# Reading a binder interface on a DUF192 domain protein

## The surface the binder covers

What does the binder have to hold on to? The target is a DUF192 domain-containing protein from Candidatus Pacearchaeota, and the face in question is mostly greasy and aromatic, edged by a few positively charged side chains. The binder is a small protein of three helices with a short loop leading into the first.

Target sequence: MKKKLIGLTLNGKKRNVEVFKVPWWYEGIGLMFQRRSKAKALIFEFRKPVSFKIHSFFVFFPFLAIWLNSKNKVIYSRVINPFNFGFSPSEKFVKLIEIPFNKSYDFLEFPSSKRKI

Starting binder: DDPPDWFYDEAFLEALFEASDKGPKPFIKALKKKRARLLEMAEKKAKNEKQRQLALDVAAFLQGHIERLEKEQ

A model of the two together, with the target as the first chain:
Amino acid sequence: MKKKLIGLTLNGKKRNVEVFKVPWWYEGIGLMFQRRSKAKALIFEFRKPVSFKIHSFFVFFPFLAIWLNSKNKVIYSRVINPFNFGFSPSEKFVKLIEIPFNKSYDFLEFPSSKRKI
Amino acid sequence: DDPPDWFYDEAFLEALFEASDKGPKPFIKALKKKRARLLEMAEKKAKNEKQRQLALDVAAFLQGHIERLEKEQ
């Protein structure tokens, strides 16, 4: 899988995060089978705006889902807990980023982490 | 609680990542192999009912995904 560096604005702070680009046939697997401590951030890129729902079946750790438009602007972000049912934002998106809650990504100061208190 | 170590199997994960770069057919083949291993784990090697049921549930999920991918090819 190809690595990409992507700039995100989260909680008013701009951060760069390294993500792995995955092909369309990997989309149903996502973060499955990855250990929390070793799990890597993924990016899914679509040729046209989409509206499909994501879920977290058999992902045993929380992750941040980030939906982006074609200009890399965050449309919506949401913490997804293990075994959540499908979710999508009301707007169509062209990119989806999934960032595991682990030490590799603590620098992002996740919106719903204990550190937000 | 955390899933057992056979769920994570790093050798499988590496094979899955390699297959993901080669196209949907090799990727589907890797999923089928994992599913078969999960069924074997459920029948012969699960330490308790919770692990057996996890193996069966993941195997069923993989079968559904395999069928969707084969239909989209």

On the target, W24, W25, Y26, G28 and I29 form one side of the site, with M1 close by. F33, Q34, R35 and K38 lie along another part, and M32, H55, F58 and F60 complete it. The binder meets them with its loop (P3, D5, F7, Y8) and all three helices.

Nothing here has been tested at the bench: both the structures and the effects are computed by a prediction model. Each variant is compared with the incumbent, the best design so far, which at first is the starting binder.

## Helix 3 against the phenylalanines

If the binder carried S20K+V58K+L62A, would its predicted binding to the target get stronger? No, it would weaken sharply, and the incumbent stays. In the incumbent, helix 1's S20 makes a backbone hydrogen bond to the target's W25 and packs on Y26, while helix 3's V58 and L62 pack on F33 and F58. With the mutations, the model finds no reliable placement. Lysine's charge at 58, facing phenylalanines, is a plausible culprit.

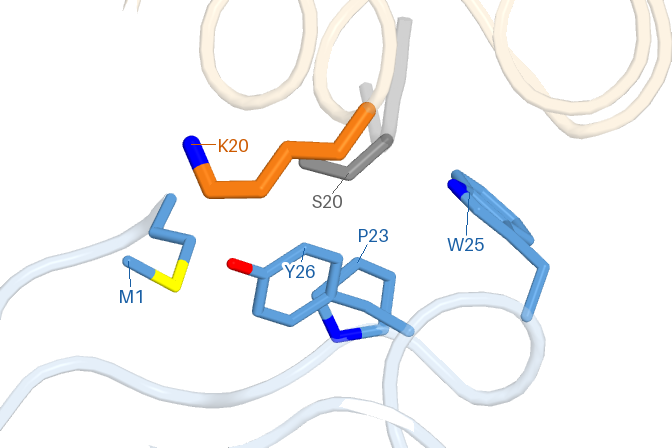
S20K near the target's M1, P23, W25 and Y26, with the old side chain in gray, the new one in orange and the target's residues in blue. These views use one predicted model apiece and draw its polar contacts as dashes; only those that persist from model to model count as bonds in the text.

L13Y+D21W+F61L would impair predicted recognition of the target. True? True, recognition would be impaired, so the incumbent is unchanged. On helix 1, Y13 keeps the target's Q34 but loses F33, and W21 only grazes M1, where D21's side chain hydrogen-bonds to the backbone. On helix 3, L61 still touches M32 and F58 but not H55. Losing the aromatic ring at 61 may contribute.

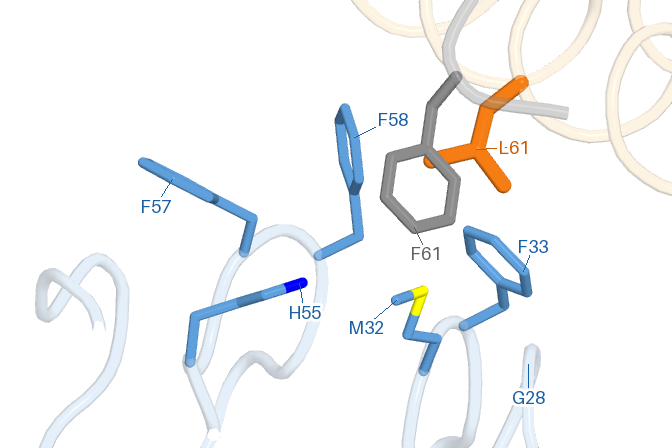
F61L beside the target's M32, H55, F57 and F58.

Does P24Y+L54V+F61S reduce predicted binding to the target? Yes, it reduces it, and the incumbent remains. At the start of helix 2, Y24 holds the target's W25 but loses W24. On helix 3, V54 no longer reaches F58, and S61 keeps just a faint touch on F58, without M32 or H55. S20's backbone bond to W25 also disappears. A small polar serine probably makes a poor substitute for a phenylalanine here.

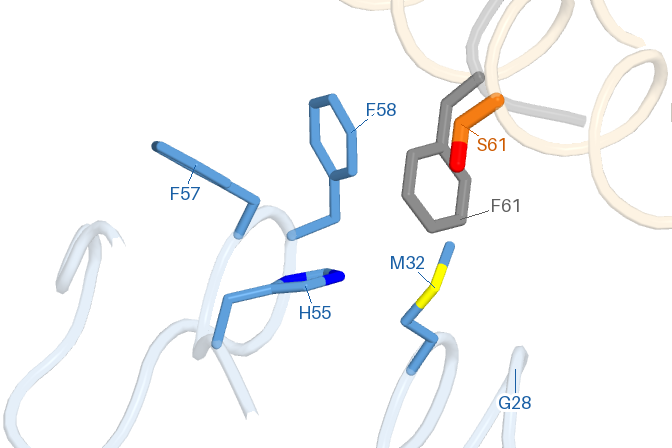
F61S beside the target's M32, H55, F57 and F58.

Is predicted binding to the target enhanced by the Y8L+S20K+F61A variant? No, it is greatly diminished, and the incumbent holds its place. The loop's Y8 normally packs on the target's F33, Q34 and R35, S20 sits at W25 and Y26, and F61 covers M32, H55 and F58. The variant's pose is too uncertain to read new contacts from. Two aromatic rings are gone, which may be part of the reason.

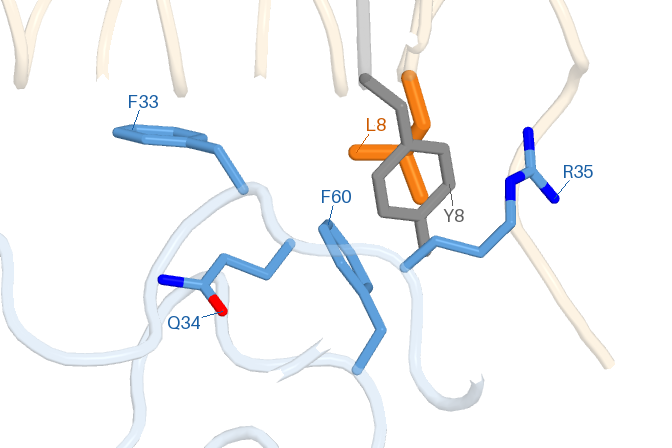
Y8L near the target's F33, Q34, R35 and F60.

## The loop beside F33, R35 and F60

If the binder carried Y8L+K34M+L62I, would its predicted binding to the target get stronger? No, it would weaken instead, leaving the incumbent in place. L8 keeps the target's F33 and gains a backbone hydrogen bond to R35, but its packing on Q34 and R35 goes. M34 on helix 2 and I62 on helix 3 both still pack on F33. Nearby, F7 loses F58 and F60, and F12 loses F33, while D1 gains a salt bridge with R36. Leucine lacks tyrosine's ring and hydroxyl, a likely handicap.

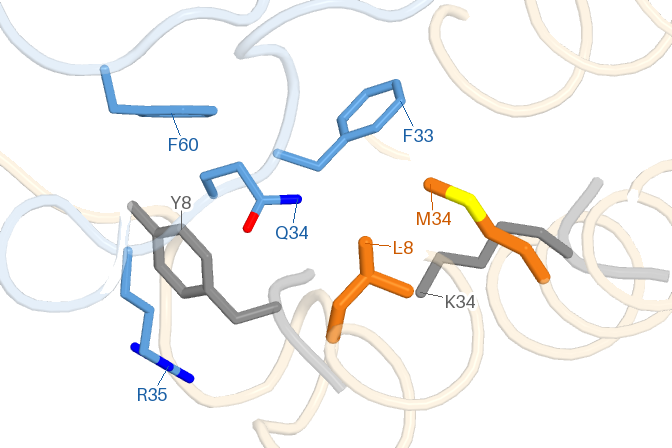
Y8L and K34M near the target's F33, Q34, R35 and F60.

Y8E+P24Y+L54V would impair predicted recognition of the target. True? True, recognition would be impaired, and the incumbent stands. E8 forms a salt bridge with the target's R35 but gives up F33 and Q34, while D5 loses its own bridge to R35. Y24 keeps both W24 and W25, V54 loses F58, and F7 lets go of F58 and F60. D1 gains contacts with R36. The new charge seems not to make up for the lost aromatic packing.

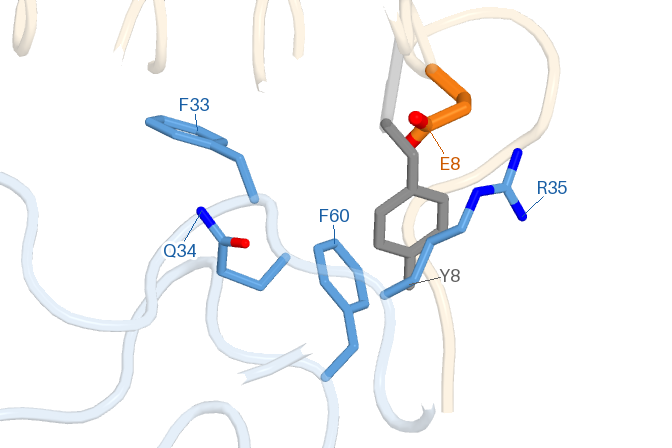
Y8E near the target's F33, Q34, R35 and F60.

Does P3R+S20K+E72A reduce predicted binding to the target? Yes, it reduces it, so nothing carries forward. Yet the mutated positions keep their contacts: R3 on the target's F60, K20 on Y26 and by backbone bond to W25, with P23 added, and A72, near the end of helix 3, on W24. The losses lie elsewhere, with F7 leaving F58, F17 leaving M1 and P24 leaving W24. The contacts alone don't say why.

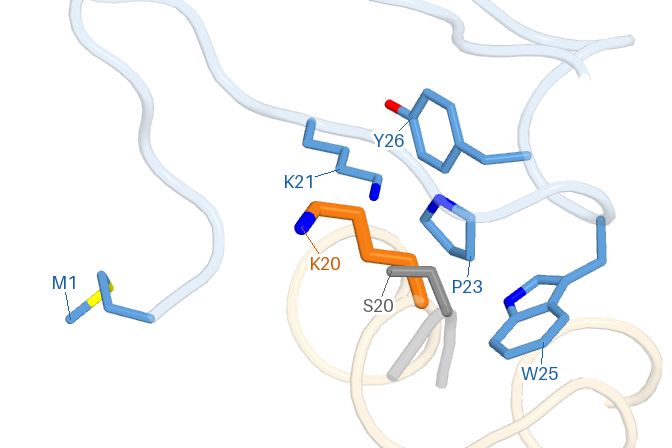
S20K near the target's M1, P23, W25 and Y26.

## The helices beside M1 and I29

Is predicted binding to the target enhanced by the D21E+E40D+H65I variant? Yes, enhanced, and all three mutations pass into the new incumbent. On helix 1, E21 merely brushes the target's M1, without D21's hydrogen bond. D40, on helix 2, touches nothing on the target, like E40 before it. On helix 3, I65 keeps H65's packing on G28 and I29. L16 gains I29 and F61 gains F57, though P24 loses W24. A nonpolar side chain at 65 may suit I29 better, but no variant tests it alone.

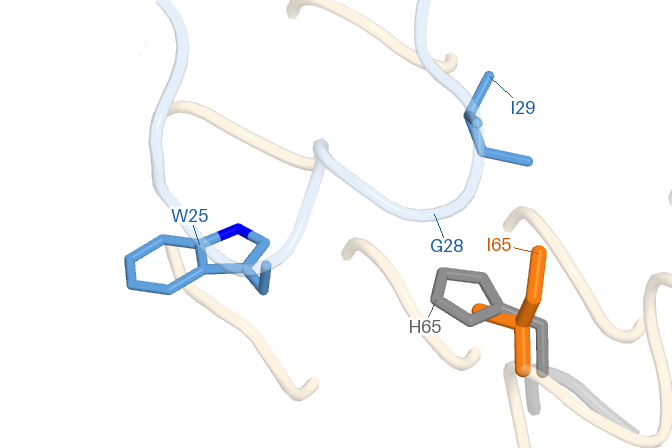
H65I beside the target's W25, G28 and I29.

If the binder carried P3V+Y8F+G23D, would its predicted binding to the target get stronger? No, it would weaken instead, and the incumbent stays. V3 still packs on the target's F60, and D23, between helices 1 and 2, only skims W25, as G23 does. F8 keeps Q34 and R35 but loses F33. Further off, L16 loses I29, E72 loses W24 and S20 loses its backbone bond to W25. The missing tyrosine hydroxyl may matter beside polar Q34 and R35.

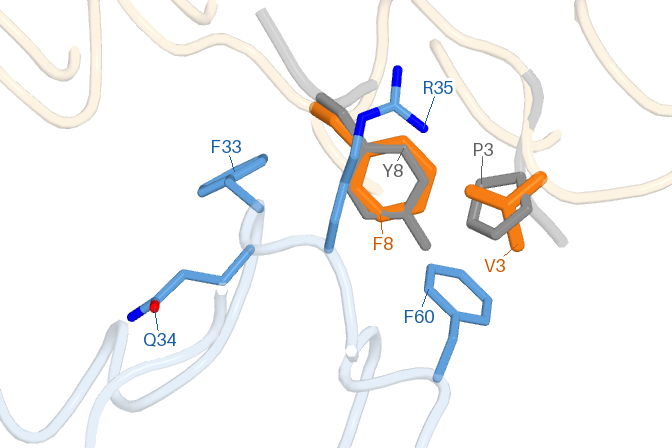
P3V and Y8F near the target's F33, Q34, R35 and F60.

L13P+F17K+F61S would impair predicted recognition of the target. True? True, recognition would be badly impaired, and the incumbent is kept. Helix 1 suffers twice: P13 loses the target's F33 and Q34, and K17 loses M1 and Y26. S61 retains F58 but drops M32, H55 and F57. Putting polar side chains where two aromatic rings sat is a reasonable explanation, though the variant doesn't separate the three effects.

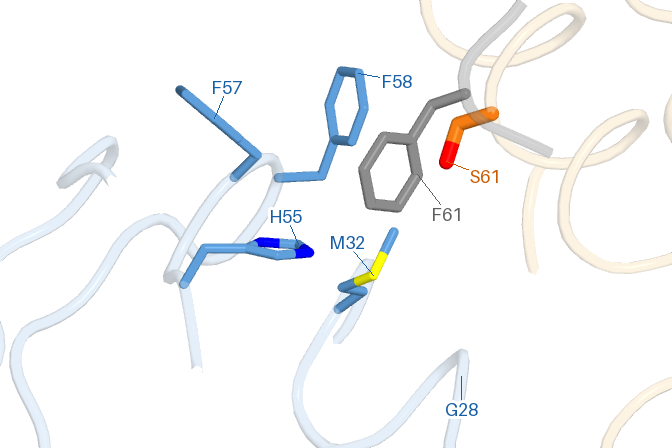
F61S beside the target's M32, H55, F57 and F58.

Does P3Y+D57E+L62V reduce predicted binding to the target? Yes, it reduces it, and the incumbent carries on. Y3 still packs on the target's F60 and E57 on F58, just as P3 and D57 do. V62 is the visible change on helix 3, since it hardly reaches F33, which L62 packs against. F17 gains V22. Valine's smaller side chain may leave F33 less well covered.

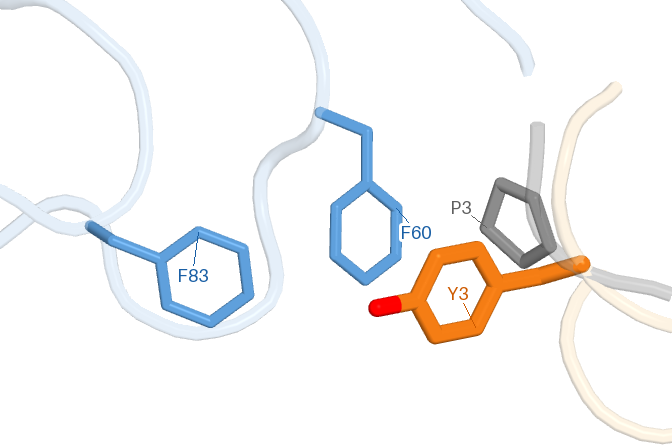
P3Y near the target's F60 and F83.

## Helices 1 and 2 along Y26 and F33

Is predicted binding to the target enhanced by the F17M+F27L+V58A variant? Yes, enhanced, and the incumbent now includes these three mutations. M17 loses F17's contacts with the target's M1 and Y26, L27 on helix 2 keeps W25, Y26 and I29, and A58 holds F58 but not F33. E10 trades its salt bridge with K38 for one with R35, Y8 trades F33 for F60, and A19 gains a backbone bond to W25. F7 loses F58. Smaller side chains may relieve crowding, though the contacts don't prove it.

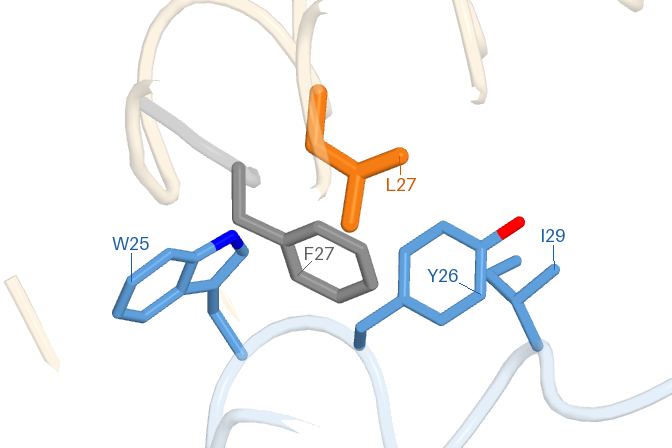
F27L beside the target's W25, Y26 and I29.

If the binder carried F12Q+L16V+Q51E, would its predicted binding to the target get stronger? Yes, it would get stronger, and these mutations too join the incumbent. On helix 1, Q12 gives up F12's packing on the target's F33, and V16 loses I29 and barely meets Y26. E51, on helix 3, touches nothing, like Q51. Meanwhile E10 now bridges both R35 and K38, Y8 returns to F33 and M17 reaches M1. Negative E10 between two positive side chains may account for some of the gain.

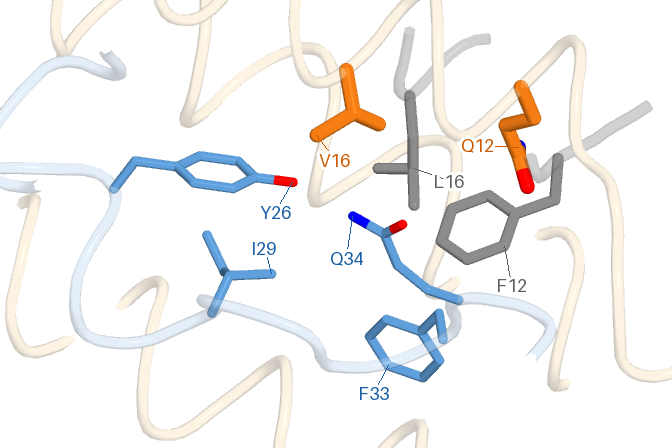
F12Q and L16V near the target's Y26, I29, F33 and Q34.

## R35, K38 and the W25 edge

E10Q+L54M+A58D would impair predicted recognition of the target. True? True, recognition would be severely impaired, and the incumbent remains. E10 has its salt bridges to the target's R35 and K38, L54 packs on F58 and F60, and A58 packs on F58. None of this can be traced in the variant, whose position on the target is unclear. Glutamine carries no charge, so it can't form those salt bridges, a likely part of the loss.

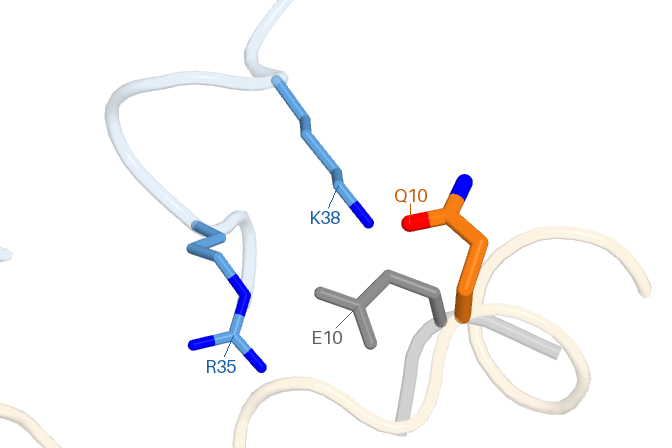
E10Q near the target's R35 and K38, with the variant laid onto the earlier design's pose.

Does P3I+S20I+A58W reduce predicted binding to the target? Yes, it reduces it greatly, so the incumbent is untouched. P3 packs on the target's F60, S20 hydrogen-bonds to W25 through its backbone and a further contact while packing on Y26, and A58 rests on F58. The model can't place the variant with confidence. Tryptophan's bulk in alanine's spot is one possible cause.

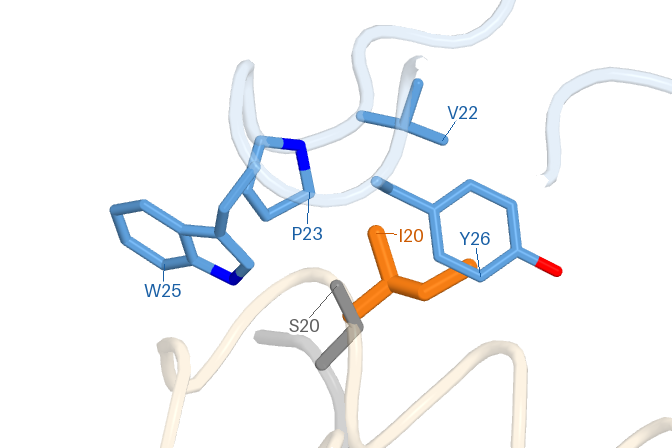
S20I near the target's V22, P23, W25 and Y26, with the variant laid onto the earlier design's pose.

Is predicted binding to the target enhanced by the F7Q+E21Y+K34Y variant? No, it is much diminished, and the incumbent stays. The loop's F7 packs on the target's F33 and F60, E21's side chain now hydrogen-bonds to M1's backbone, and K34 packs on F33. The variant yields no dependable arrangement to compare. Polar glutamine in place of F7's ring probably suits this aromatic patch poorly.

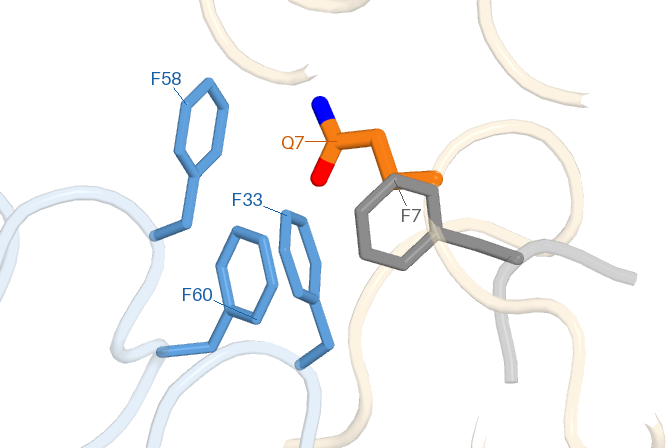
F7Q near the target's F33, F58 and F60.

## H55 and the phenylalanines beside it

If the binder carried E21F+D57A+F61E, would its predicted binding to the target get stronger? No, it would weaken instead, and the incumbent holds. F21 packs on the target's M1, V22 and P23 but loses the hydrogen bond to M1. A57 keeps F58. E61 keeps M32, F57 and F58 and swaps packing on H55 for a hydrogen bond. M17 gains V22 and A58 gains F33, while L54 loses F60. A charge at 61 is probably unwelcome among these nonpolar neighbours.

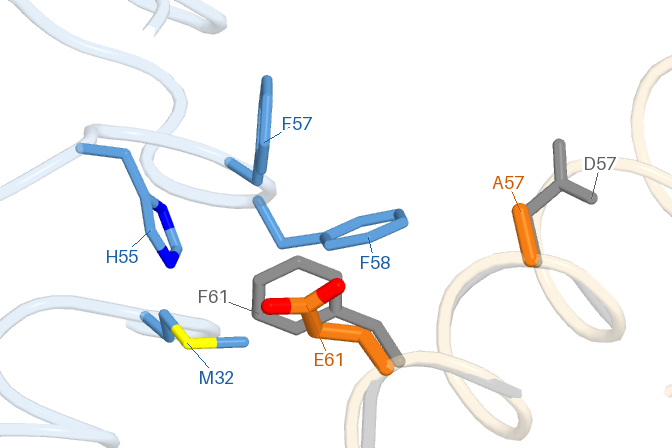
D57A and F61E beside the target's M32, H55, F57 and F58.

F7M+Y8S+S20D would impair predicted recognition of the target. True? True, recognition would be heavily impaired, with the incumbent unchanged. M7 keeps the target's F33 and F60 and adds F58. S8 hydrogen-bonds to R35 but loses F33 and Q34, and D20 loses W25 and Y26 entirely. L13 also leaves F33 and Q34, and M17 leaves Y26, despite new contacts from D1 and D2 to R36 and R35. Serine is too small to replace tyrosine's ring, which may explain part of this.

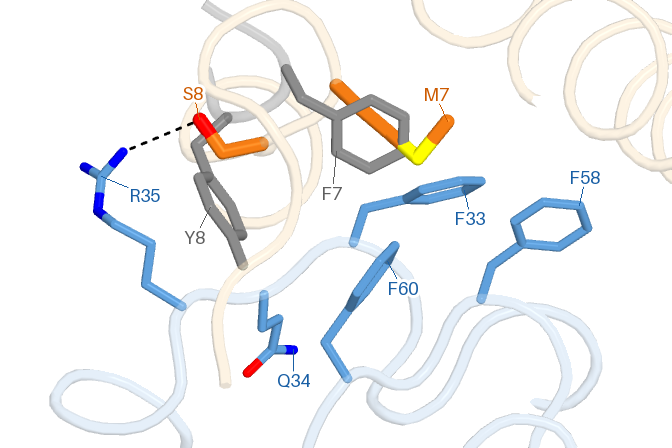
F7M and Y8S near the target's F33, Q34, R35, F58 and F60.

Does E10H+F61M+L69W reduce predicted binding to the target? Yes, it reduces it strongly, and the incumbent survives. H10 loses both salt bridges and scarcely meets the target's K38. M61 keeps M32, H55, F57 and F58, and W69, near the end of helix 3, packs on W24 and W25, where L69 only brushes W25. A58 gains F33, but L54 loses F60 and I65 loses M32. Losing glutamate's negative charge is the likeliest reason.

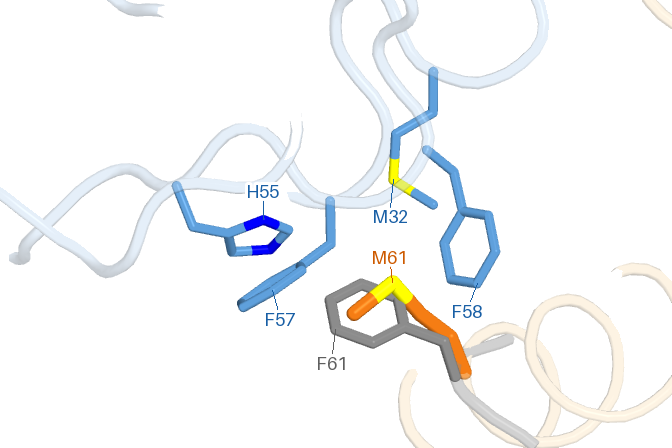
F61M beside the target's M32, H55, F57 and F58.

## What this target wants from a binder

Which design comes out best overall? It is the last incumbent, carrying D21E+E40D+H65I+F17M+F27L+V58A+F12Q+L16V+Q51E, with predicted binding far better than the starting binder's.

Final binder: DDPPDWFYDEAQLEAVMEASEKGPKPLIKALKKKRARLLDMAEKKAKNEKERQLALDAAAFLQGIIERLEKEQ

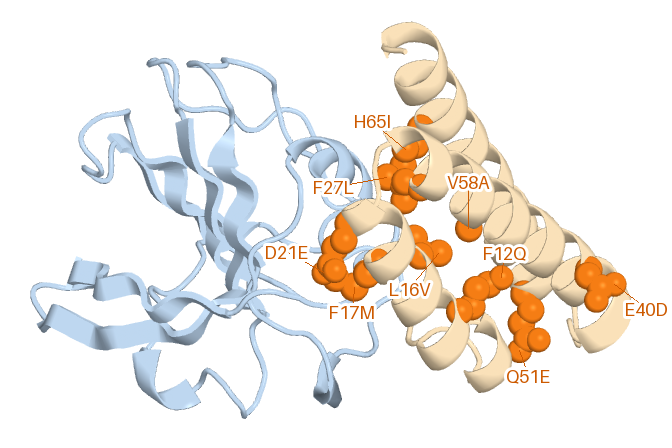
The whole final complex, with the target in pale blue, the binder in pale orange and the side chains that differ from the start as orange spheres.

What do the predictions favor? At 61, they favor phenylalanine against the target's M32, H55, F57 and F58: leucine, serine, alanine, glutamate and methionine all appear in weaker variants. At 8, they favor tyrosine, which offers both a ring and a hydroxyl to F33, Q34 and R35; leucine, glutamate, phenylalanine and serine all fare worse. F7 also looks worth keeping beside F33 and F60.

Where does charge help? A negative side chain at 10 suits R35 and K38, and both neutral glutamine and histidine accompany large losses. At 58, the predictions favor something small and uncharged, since alanine is carried forward while lysine, aspartate and tryptophan come with steep declines. S20 is best left alone at W25 and Y26, as lysine, isoleucine and aspartate never appear in a better variant. Leucines at 54 and 62 also look sound against the phenylalanines.

Where is there room to change? Position 17 accepts methionine but not, it seems, lysine; 27 accepts leucine, 65 isoleucine, and 12 even a glutamine that leaves the target. Every variant combines three mutations, so each of these lessons is a leaning, not proof about a single residue.